# Recognizing a helical surface on VF_1649 with an antibody Fv

A helical surface that mixes hydrocarbon with charge poses a double problem: a binder must cover the nonpolar side chains while compensating the polar groups it separates from water. The UPF0352 protein VF_1649 of Aliivibrio fischeri presents such a surface.

Target sequence: MAITSKYSNKQIEQMLTEMVDVLDKHRAPADLSLMLVGNIATNVLNQEVPAEQRQIIAEKFAQALLSSLDKPKTH

Starting Fv: VH: QVQLQESGPGLVKPSQTLSLTCSFSGFYSGNPFDLDGWIRQPSGKGLEWLAHIWLKGATIYNPSLKSRLTISKDTSKNQVSLKITSVTAADTAVYFCARINHLLAYIDSWGQGTLVTVSS VL: DIQMTQSTSSLSASVGDRVTITCRASQSINSILNWYQQKPGKAVKLLIYWASNLQSGVPSRFSGSGSGTDYTLTISSLQQEDFATYFCQQDYRNTLTFGQGTKLEIK

Backbone model:
Amino acid sequence: MAITSKYSNKQIEQMLTEMVDVLDKHRAPADLSLMLVGNIATNVLNQEVPAEQRQIIAEKFAQALLSSLDKPKTH
Amino acid sequence: QVQLQESGPGLVKPSQTLSLTCSFSGFYSGNPFDLDGWIRQPSGKGLEWLAHIWLKGATIYNPSLKSRLTISKDTSKNQVSLKITSVTAADTAVYFCARINHLLAYIDSWGQGTLVTVSS
Amino acid sequence: DIQMTQSTSSLSASVGDRVTITCRASQSINSILNWYQQKPGKAVKLLIYWASNLQSGVPSRFSGSGSGTDYTLTISSLQQEDFATYFCQQDYRNTLTFGQGTKLEIK
Repeated sequence: MAITSKYSNKQIEQMLTEMVDVLDKHRAPADLSLMLVGNIATNVLNQEVPAEQRQIIAEKFAQALLSSLDKPKTH
Repeated sequence: QVQLQESGPGLVKPSQTLSLTCSFSGFYSGNPFDLDGWIRQPSGKGLEWLAHIWLKGATIYNPSLKSRLTISKDTSKNQVSLKITSVTAADTAVYFCARINHLLAYIDSWGQGTLVTVSS
Repeated sequence: DIQMTQSTSSLSASVGDRVTITCRASQSINSILNWYQQKPGKAVKLLIYWASNLQSGVPSRFSGSGSGTDYTLTISSLQQEDFATYFCQQDYRNTLTFGQGTKLEIK
């Protein structure tokens, strides 16, 4: 059986747009936006990841975030 | 339908550079949290991870092979490439490309593999 | 570097048998341990992730257990399509390593 991505691009994009729209509707500045996103990520990790794996999966989340940032240009 | 397809030279002479390309179709390609990578399997041997690359170009290499490996990604073509320099008979293997679910720490999808033989 | 050991390289069994395949890590990997099925000419298939979670679409006769350094894959009632090579794999700190594989053969 060919393997299909678990979630479609359309589904992911729609859900991301809806989440960003909430922040935009309330004109959330960067500090509030990061606080909200951080709390959501923490809650997902605490509720959905078993205790044994939680620290390692949290570290992978942090690594993914750091690896996805735009790099400053160097001279 | 999701497809990962390896493309490689089949036969490479010792001391040359082995170049491989993987084409990805049907995947969600815009997710910066997923990785693409390469794994190889010498005949009758176990699997050996080679390298991963992030959407934005950050890389992770197997430390034992790092000096000979270069992984790169062309997002406009949905392609990931691997180069292995200074090959020897020990580099003879089936080479698999893969999509890795980094957050869940497993390999989500594998290609069918392509055999590369290093021989005079 | 975390070494993964599958002490049994080949195992013979009959359809209907209960089969257990073991895997040992050289250090604790916090159950970041996955099982894969490899058949000639087929793409490798993920069966189990995080030691015990069954991947979507995988038959319920497959199960995984273990923690720390010792892990097992169990097939509760072997089917003809289950004759394959099975690999464990860890991704504890992003340097992936695999067991040598256990080939499950028809008796």

Every structure here, like every gain, loss or lack of change, is a computational estimate rather than a measurement. Numbering is sequential along each chain.

At the start, heavy-chain F33 rests on target F61, A64 and L65, while light-chain I32 and W50 cover target I56 and I57, respectively. Salt bridges join heavy-chain K56 to target D70, light-chain D91 to target K60, and light-chain R93 to target E59. Each trial is compared with the reference, the best design so far.

## Trial 1: heavy-chain F27I/K56T/D108M

Heavy-chain F27I/K56T/D108M is predicted to be damaging. Threonine at 56 still touches target S68 and hydrogen-bonds to the S67 backbone, but gives up the salt bridge to D70. Heavy-chain I27 and M108 only graze the target, so the lost charge pair is a plausible cause. The starting design remains the reference.

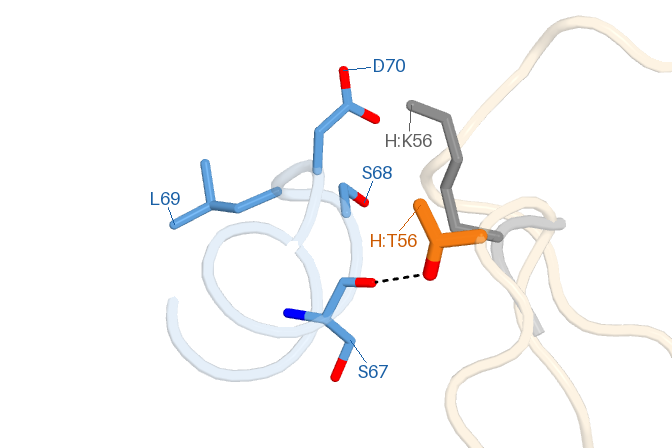
Heavy-chain K56T beside target S67, S68, L69 and D70, with the old side chain gray, the new one orange and target residues blue. Throughout, dashed lines are the polar contacts of just the one model drawn; the text counts only contacts that most of the models share.

## Trial 2: heavy-chain I60L and light-chain Y92V

Heavy-chain I60L with light-chain Y92V is predicted to be advantageous. The compact valine keeps tyrosine's contact with target I56, while heavy-chain position 60 loses a marginal contact with target Q63. Light-chain N30 gains contacts with target Q53 and I56, perhaps because a smaller neighbor lets its loop settle. Neither swap is tested alone, and both enter the new reference.

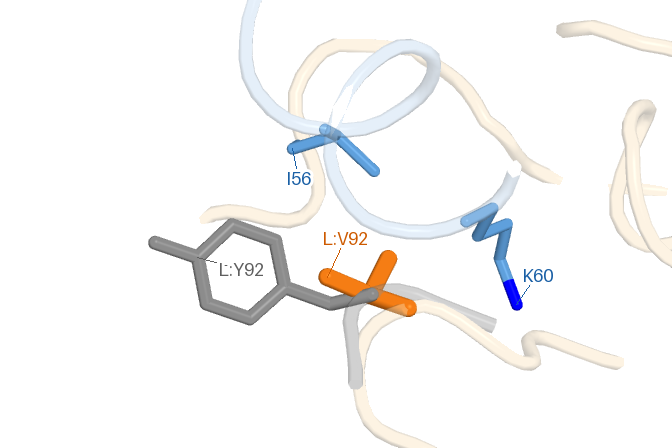
Light-chain Y92V with target I56 and K60.

## Trial 3: heavy-chain Y28S and light-chain N30Y/D91E

Combining heavy-chain Y28S with light-chain N30Y/D91E is predicted to be damaging. Serine holds target N9 but no longer reaches I12, E13 or L16. Light-chain E91 keeps the salt bridge to target K60 without the backbone hydrogen bond, and light-chain Y30 lets go of target E52. The whole pose shifts, making blame hard to assign, and the swaps are dropped.

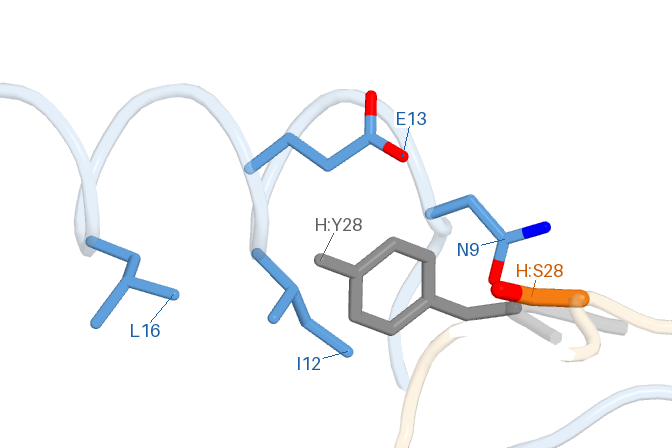
Heavy-chain Y28S with target N9, I12, E13 and L16.

## Trial 4: heavy-chain Y28H/W54L/A58T/H102Q

Heavy-chain Y28H/W54L/A58T/H102Q is predicted to be severely damaging. Histidine at 28 retains only a backbone hydrogen bond to target N9. Leucine at 54 uncovers target Q63 and A64, and glutamine at 102 loses the hydrogen bonds to target K60 and Q63. Threonine's new bond to the target S67 backbone apparently cannot offset these scattered losses. The reference stands.

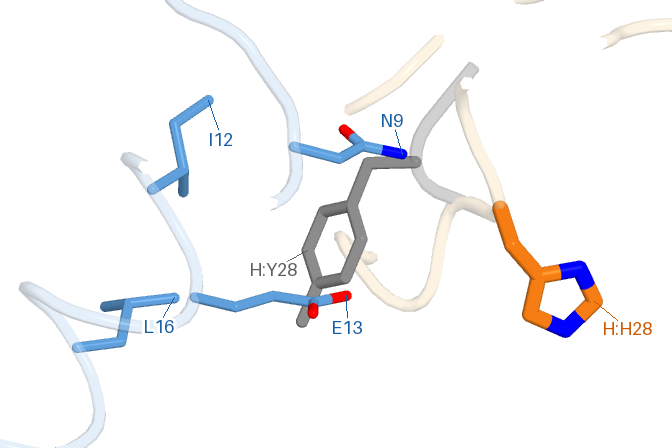
Heavy-chain Y28H with target N9, I12, E13 and L16.

## Trial 5: heavy-chain Y28F/W54F/K56F

The phenylalanine swaps, heavy-chain Y28F/W54F/K56F, are predicted to be damaging and are not kept. The rings at 28 and 54 preserve their predecessors' contacts. The ring at 56 lies against target D70 but offers its carboxylate no countercharge, a likely cost. Hydrogen bonds to target Q63 and S68 also disappear elsewhere.

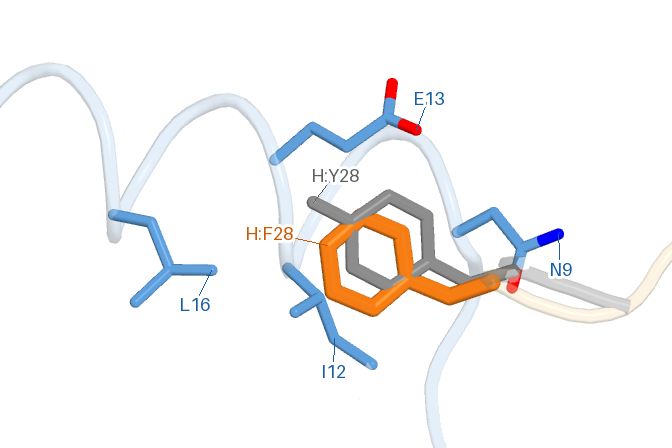
Heavy-chain Y28F with target N9, I12, E13 and L16.

## Trial 6: heavy-chain D36W and light-chain N30Y/R93N

Heavy-chain D36W with light-chain N30Y/R93N is predicted to be tolerated, with no clear change. Light-chain Y30 covers target E52 and I56 as asparagine does, though without the bond to the E52 backbone. Heavy-chain position 36 stays out of contact. Light-chain N93 abandons the salt bridge to target E59, suggesting that this pair is dispensable. The reference is unchanged.

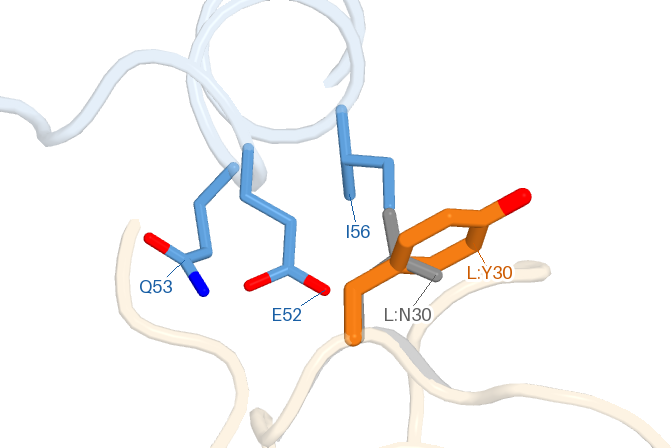
Light-chain N30Y with target E52, Q53 and I56.

## Trial 7: heavy-chain F27E/G57Q/R99F and light-chain R93N

Together, heavy-chain F27E/G57Q/R99F and light-chain R93N are predicted to be tolerated without benefit, so the reference stays. Heavy-chain E27 and Q57 merely brush target K6 and K71, and heavy-chain F99 finds no steady partner. The bridge to target E59 goes again, and heavy-chain Y28 leaves target N9 and I12. New contacts near the target's two ends may compensate.

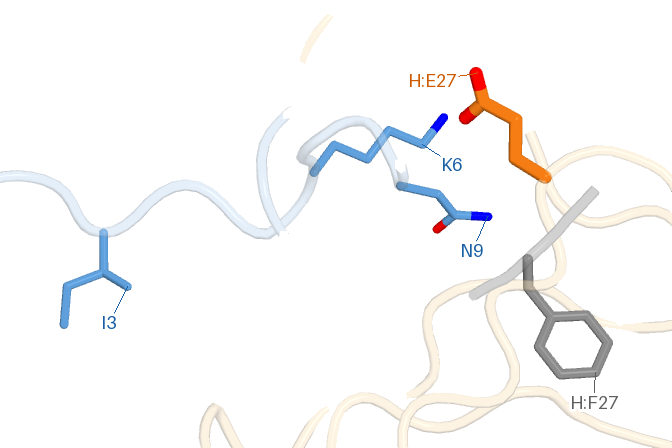
Heavy-chain F27E with target I3, K6 and N9.

## Trial 8: heavy-chain F27Q/G57E

Heavy-chain F27Q/G57E is predicted to be tolerated and essentially neutral. Glutamine hydrogen-bonds to target N9 and E13, where phenylalanine only skims N9, and glutamate scarcely reaches target K71. Meanwhile heavy-chain Y28 loses target N9 and I12, so the loop seems to trade one hold for another. Neither swap is retained.

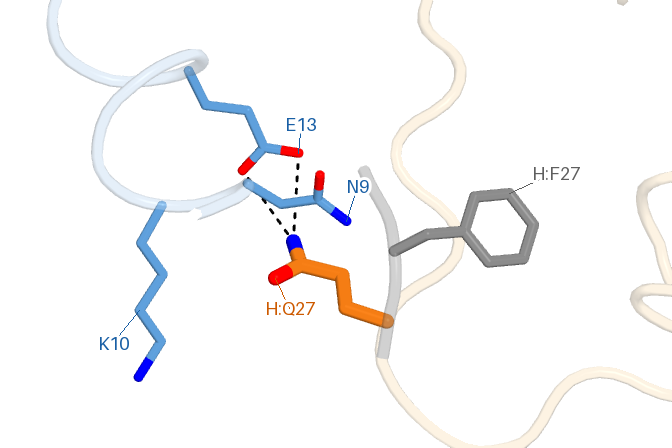
Heavy-chain F27Q with target N9, K10 and E13, the old binder laid onto the new pose.

## Trial 9: heavy-chain Y28S and light-chain D91E

Pairing heavy-chain Y28S with light-chain D91E is predicted to be slightly damaging. As in trial 3, serine contacts only target N9, glutamate loses the backbone bond to target K60, and the pose shifts. The shift therefore does not require light-chain N30Y. The missing ring or the longer acid could be responsible, and the reference holds.

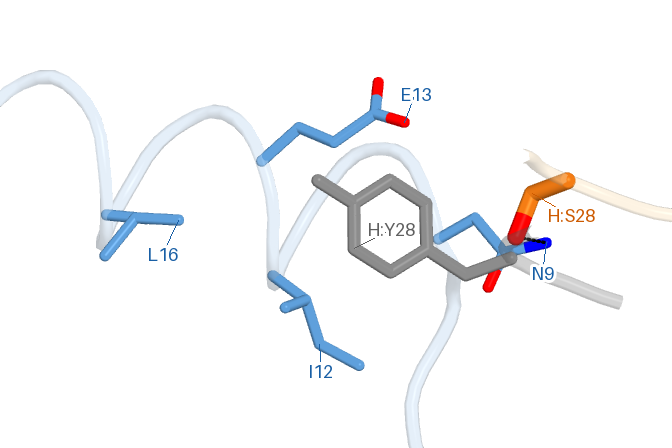
Heavy-chain Y28S with target N9, I12, E13 and L16.

## Trial 10: heavy-chain K56L and light-chain R93H

Heavy-chain K56L with light-chain R93H is predicted to be damaging, and both are discarded. Leucine still meets target S68, but the salt bridges to target D70 and E59 vanish, along with some heavy-chain Y28 contacts. Because trials 6 and 7 tolerate losing the E59 bridge, suspicion falls mainly on removing the lysine.

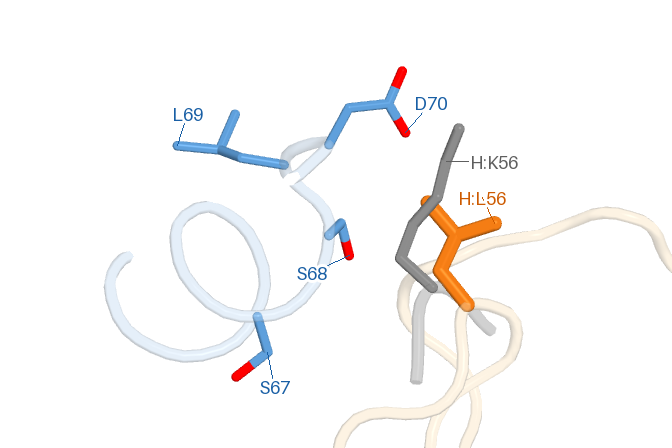
Heavy-chain K56L with target S67, S68, L69 and D70.

## Trial 11: heavy-chain W54F/L55K and light-chain N30Y

Heavy-chain W54F/L55K alongside light-chain N30Y is predicted to be damaging. Phenylalanine keeps target Q63, A64 and S67 covered, tyrosine keeps most of asparagine's contacts, and heavy-chain position 55 has no steady partner before or after. Heavy-chain Y28 withdraws from target I12, E13 and L16, but the contacts offer no clear explanation. The reference remains.

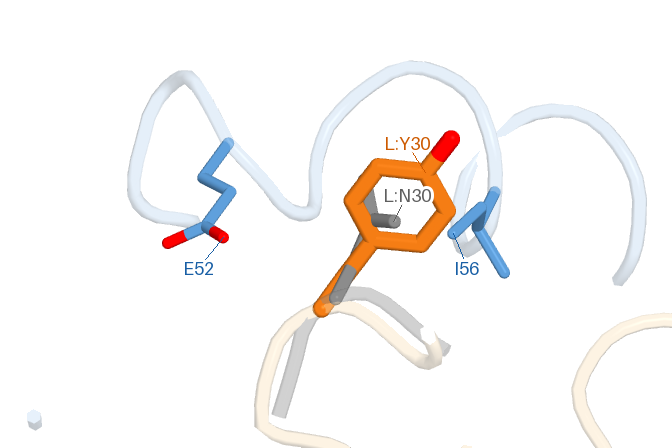
Light-chain N30Y with target E52 and I56.

## Trial 12: heavy-chain F33L/H102V and light-chain N30Y/R93K

The combination of heavy-chain F33L/H102V and light-chain N30Y/R93K is predicted to be damaging. Leucine touches target F61 but misses A64 and L65. Valine's side chain cannot reproduce histidine's hydrogen bonds to target K60 and Q63, and lysine does not maintain the bridge to target E59. Thinner contact at the center of the site probably explains the decline, and nothing is carried forward.

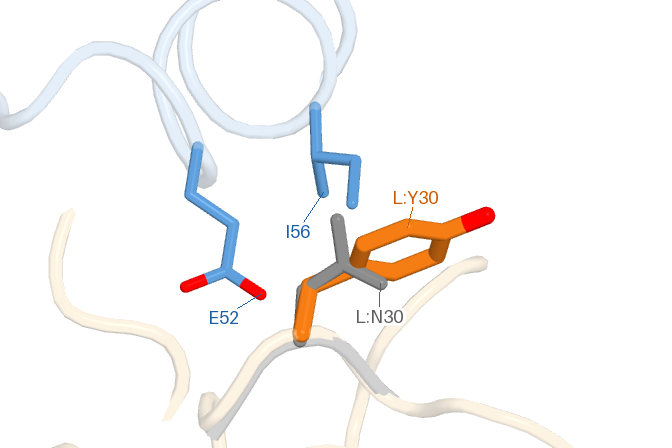
Light-chain N30Y with target E52 and I56.

## Trial 13: heavy-chain P32I/W54F and light-chain N30Y

Heavy-chain P32I/W54F with light-chain N30Y is predicted to be advantageous. Isoleucine exchanges proline's backbone hydrogen bond to target S68 for packing against A64 and S68, small residues that leave room for a branched side chain. The aromatic swaps make the same contacts as in trial 11. That comparison points toward P32I, although heavy-chain L55K is also absent here. All three swaps join the reference.

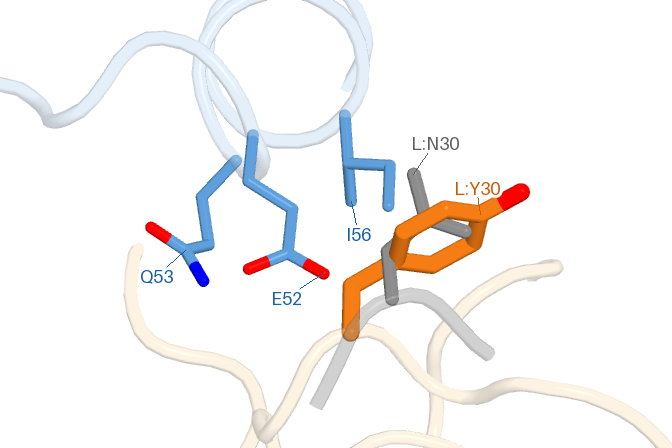
Light-chain N30Y with target E52, Q53 and I56.

## Trial 14: heavy-chain S29E/D34L/Y106N and light-chain R93N

Heavy-chain S29E/D34L/Y106N with light-chain R93N is predicted to be slightly advantageous. Of the new residues, only heavy-chain N106 even grazes the target, at S5, which light-chain Y49 now also contacts. The salt bridges to target E59 and K60 are lost. These contacts do not readily explain the small gain, but all four swaps are kept.

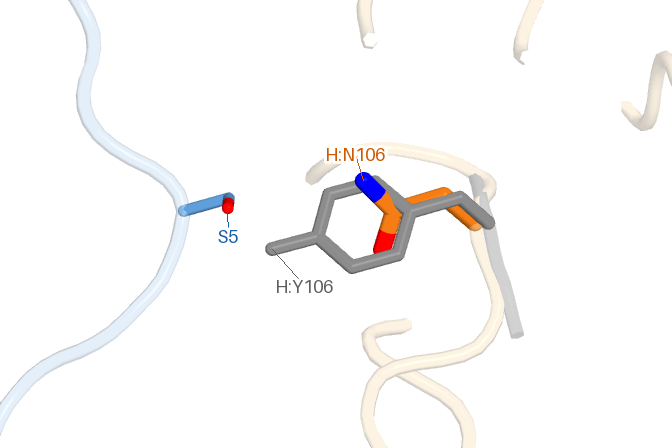
Heavy-chain Y106N with target S5.

## The resulting design

The best design combines trials 2, 13 and 14. It is predicted to be far better than the start, and its interface is modelled with confidence.

Final Fv: VH: QVQLQESGPGLVKPSQTLSLTCSFSGFYEGNIFLLDGWIRQPSGKGLEWLAHIFLKGATLYNPSLKSRLTISKDTSKNQVSLKITSVTAADTAVYFCARINHLLANIDSWGQGTLVTVSS VL: DIQMTQSTSSLSASVGDRVTITCRASQSIYSILNWYQQKPGKAVKLLIYWASNLQSGVPSRFSGSGSGTDYTLTISSLQQEDFATYFCQQDVNNTLTFGQGTKLEIK

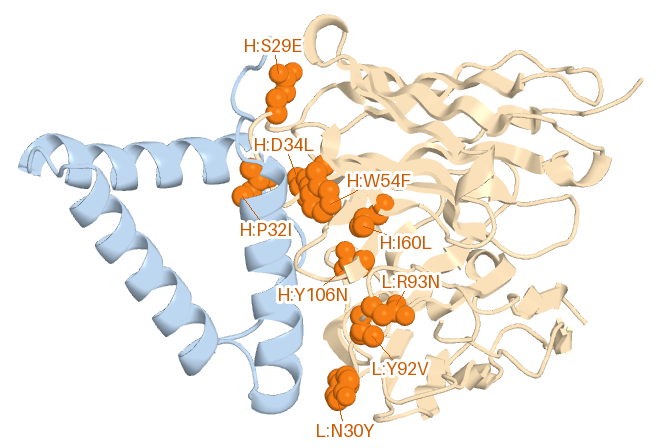
The whole final complex, with the target pale blue, the binder pale orange and side chains that differ from the start as orange spheres.

## What this target wants from a binder

The predictions favor nonpolar cover over target I56, I57, F61 and A64. Heavy-chain I32, F33 and L103 supply it, with an aromatic ring at heavy-chain 54 and with light-chain Y30, I32, W50 and the compact V92.

Among polar contacts, they favor heavy-chain H102 bonding to target K60 and Q63, and a positive heavy-chain K56 opposite target D70. Light-chain 91 appears to suit aspartate, whose backbone bond to target K60 outlasts its salt bridge. The bridge from light-chain 93 seems expendable. Tyrosine remains favored at heavy-chain 28, although its contacts vary without a consistent penalty.

The predictions argue against uncharged residues at heavy-chain 56, replacing heavy-chain H102, shrinking heavy-chain 28, 33 or 54 to nonaromatic side chains, and lengthening light-chain D91. Because every swap is tested in company, each preference is an inference.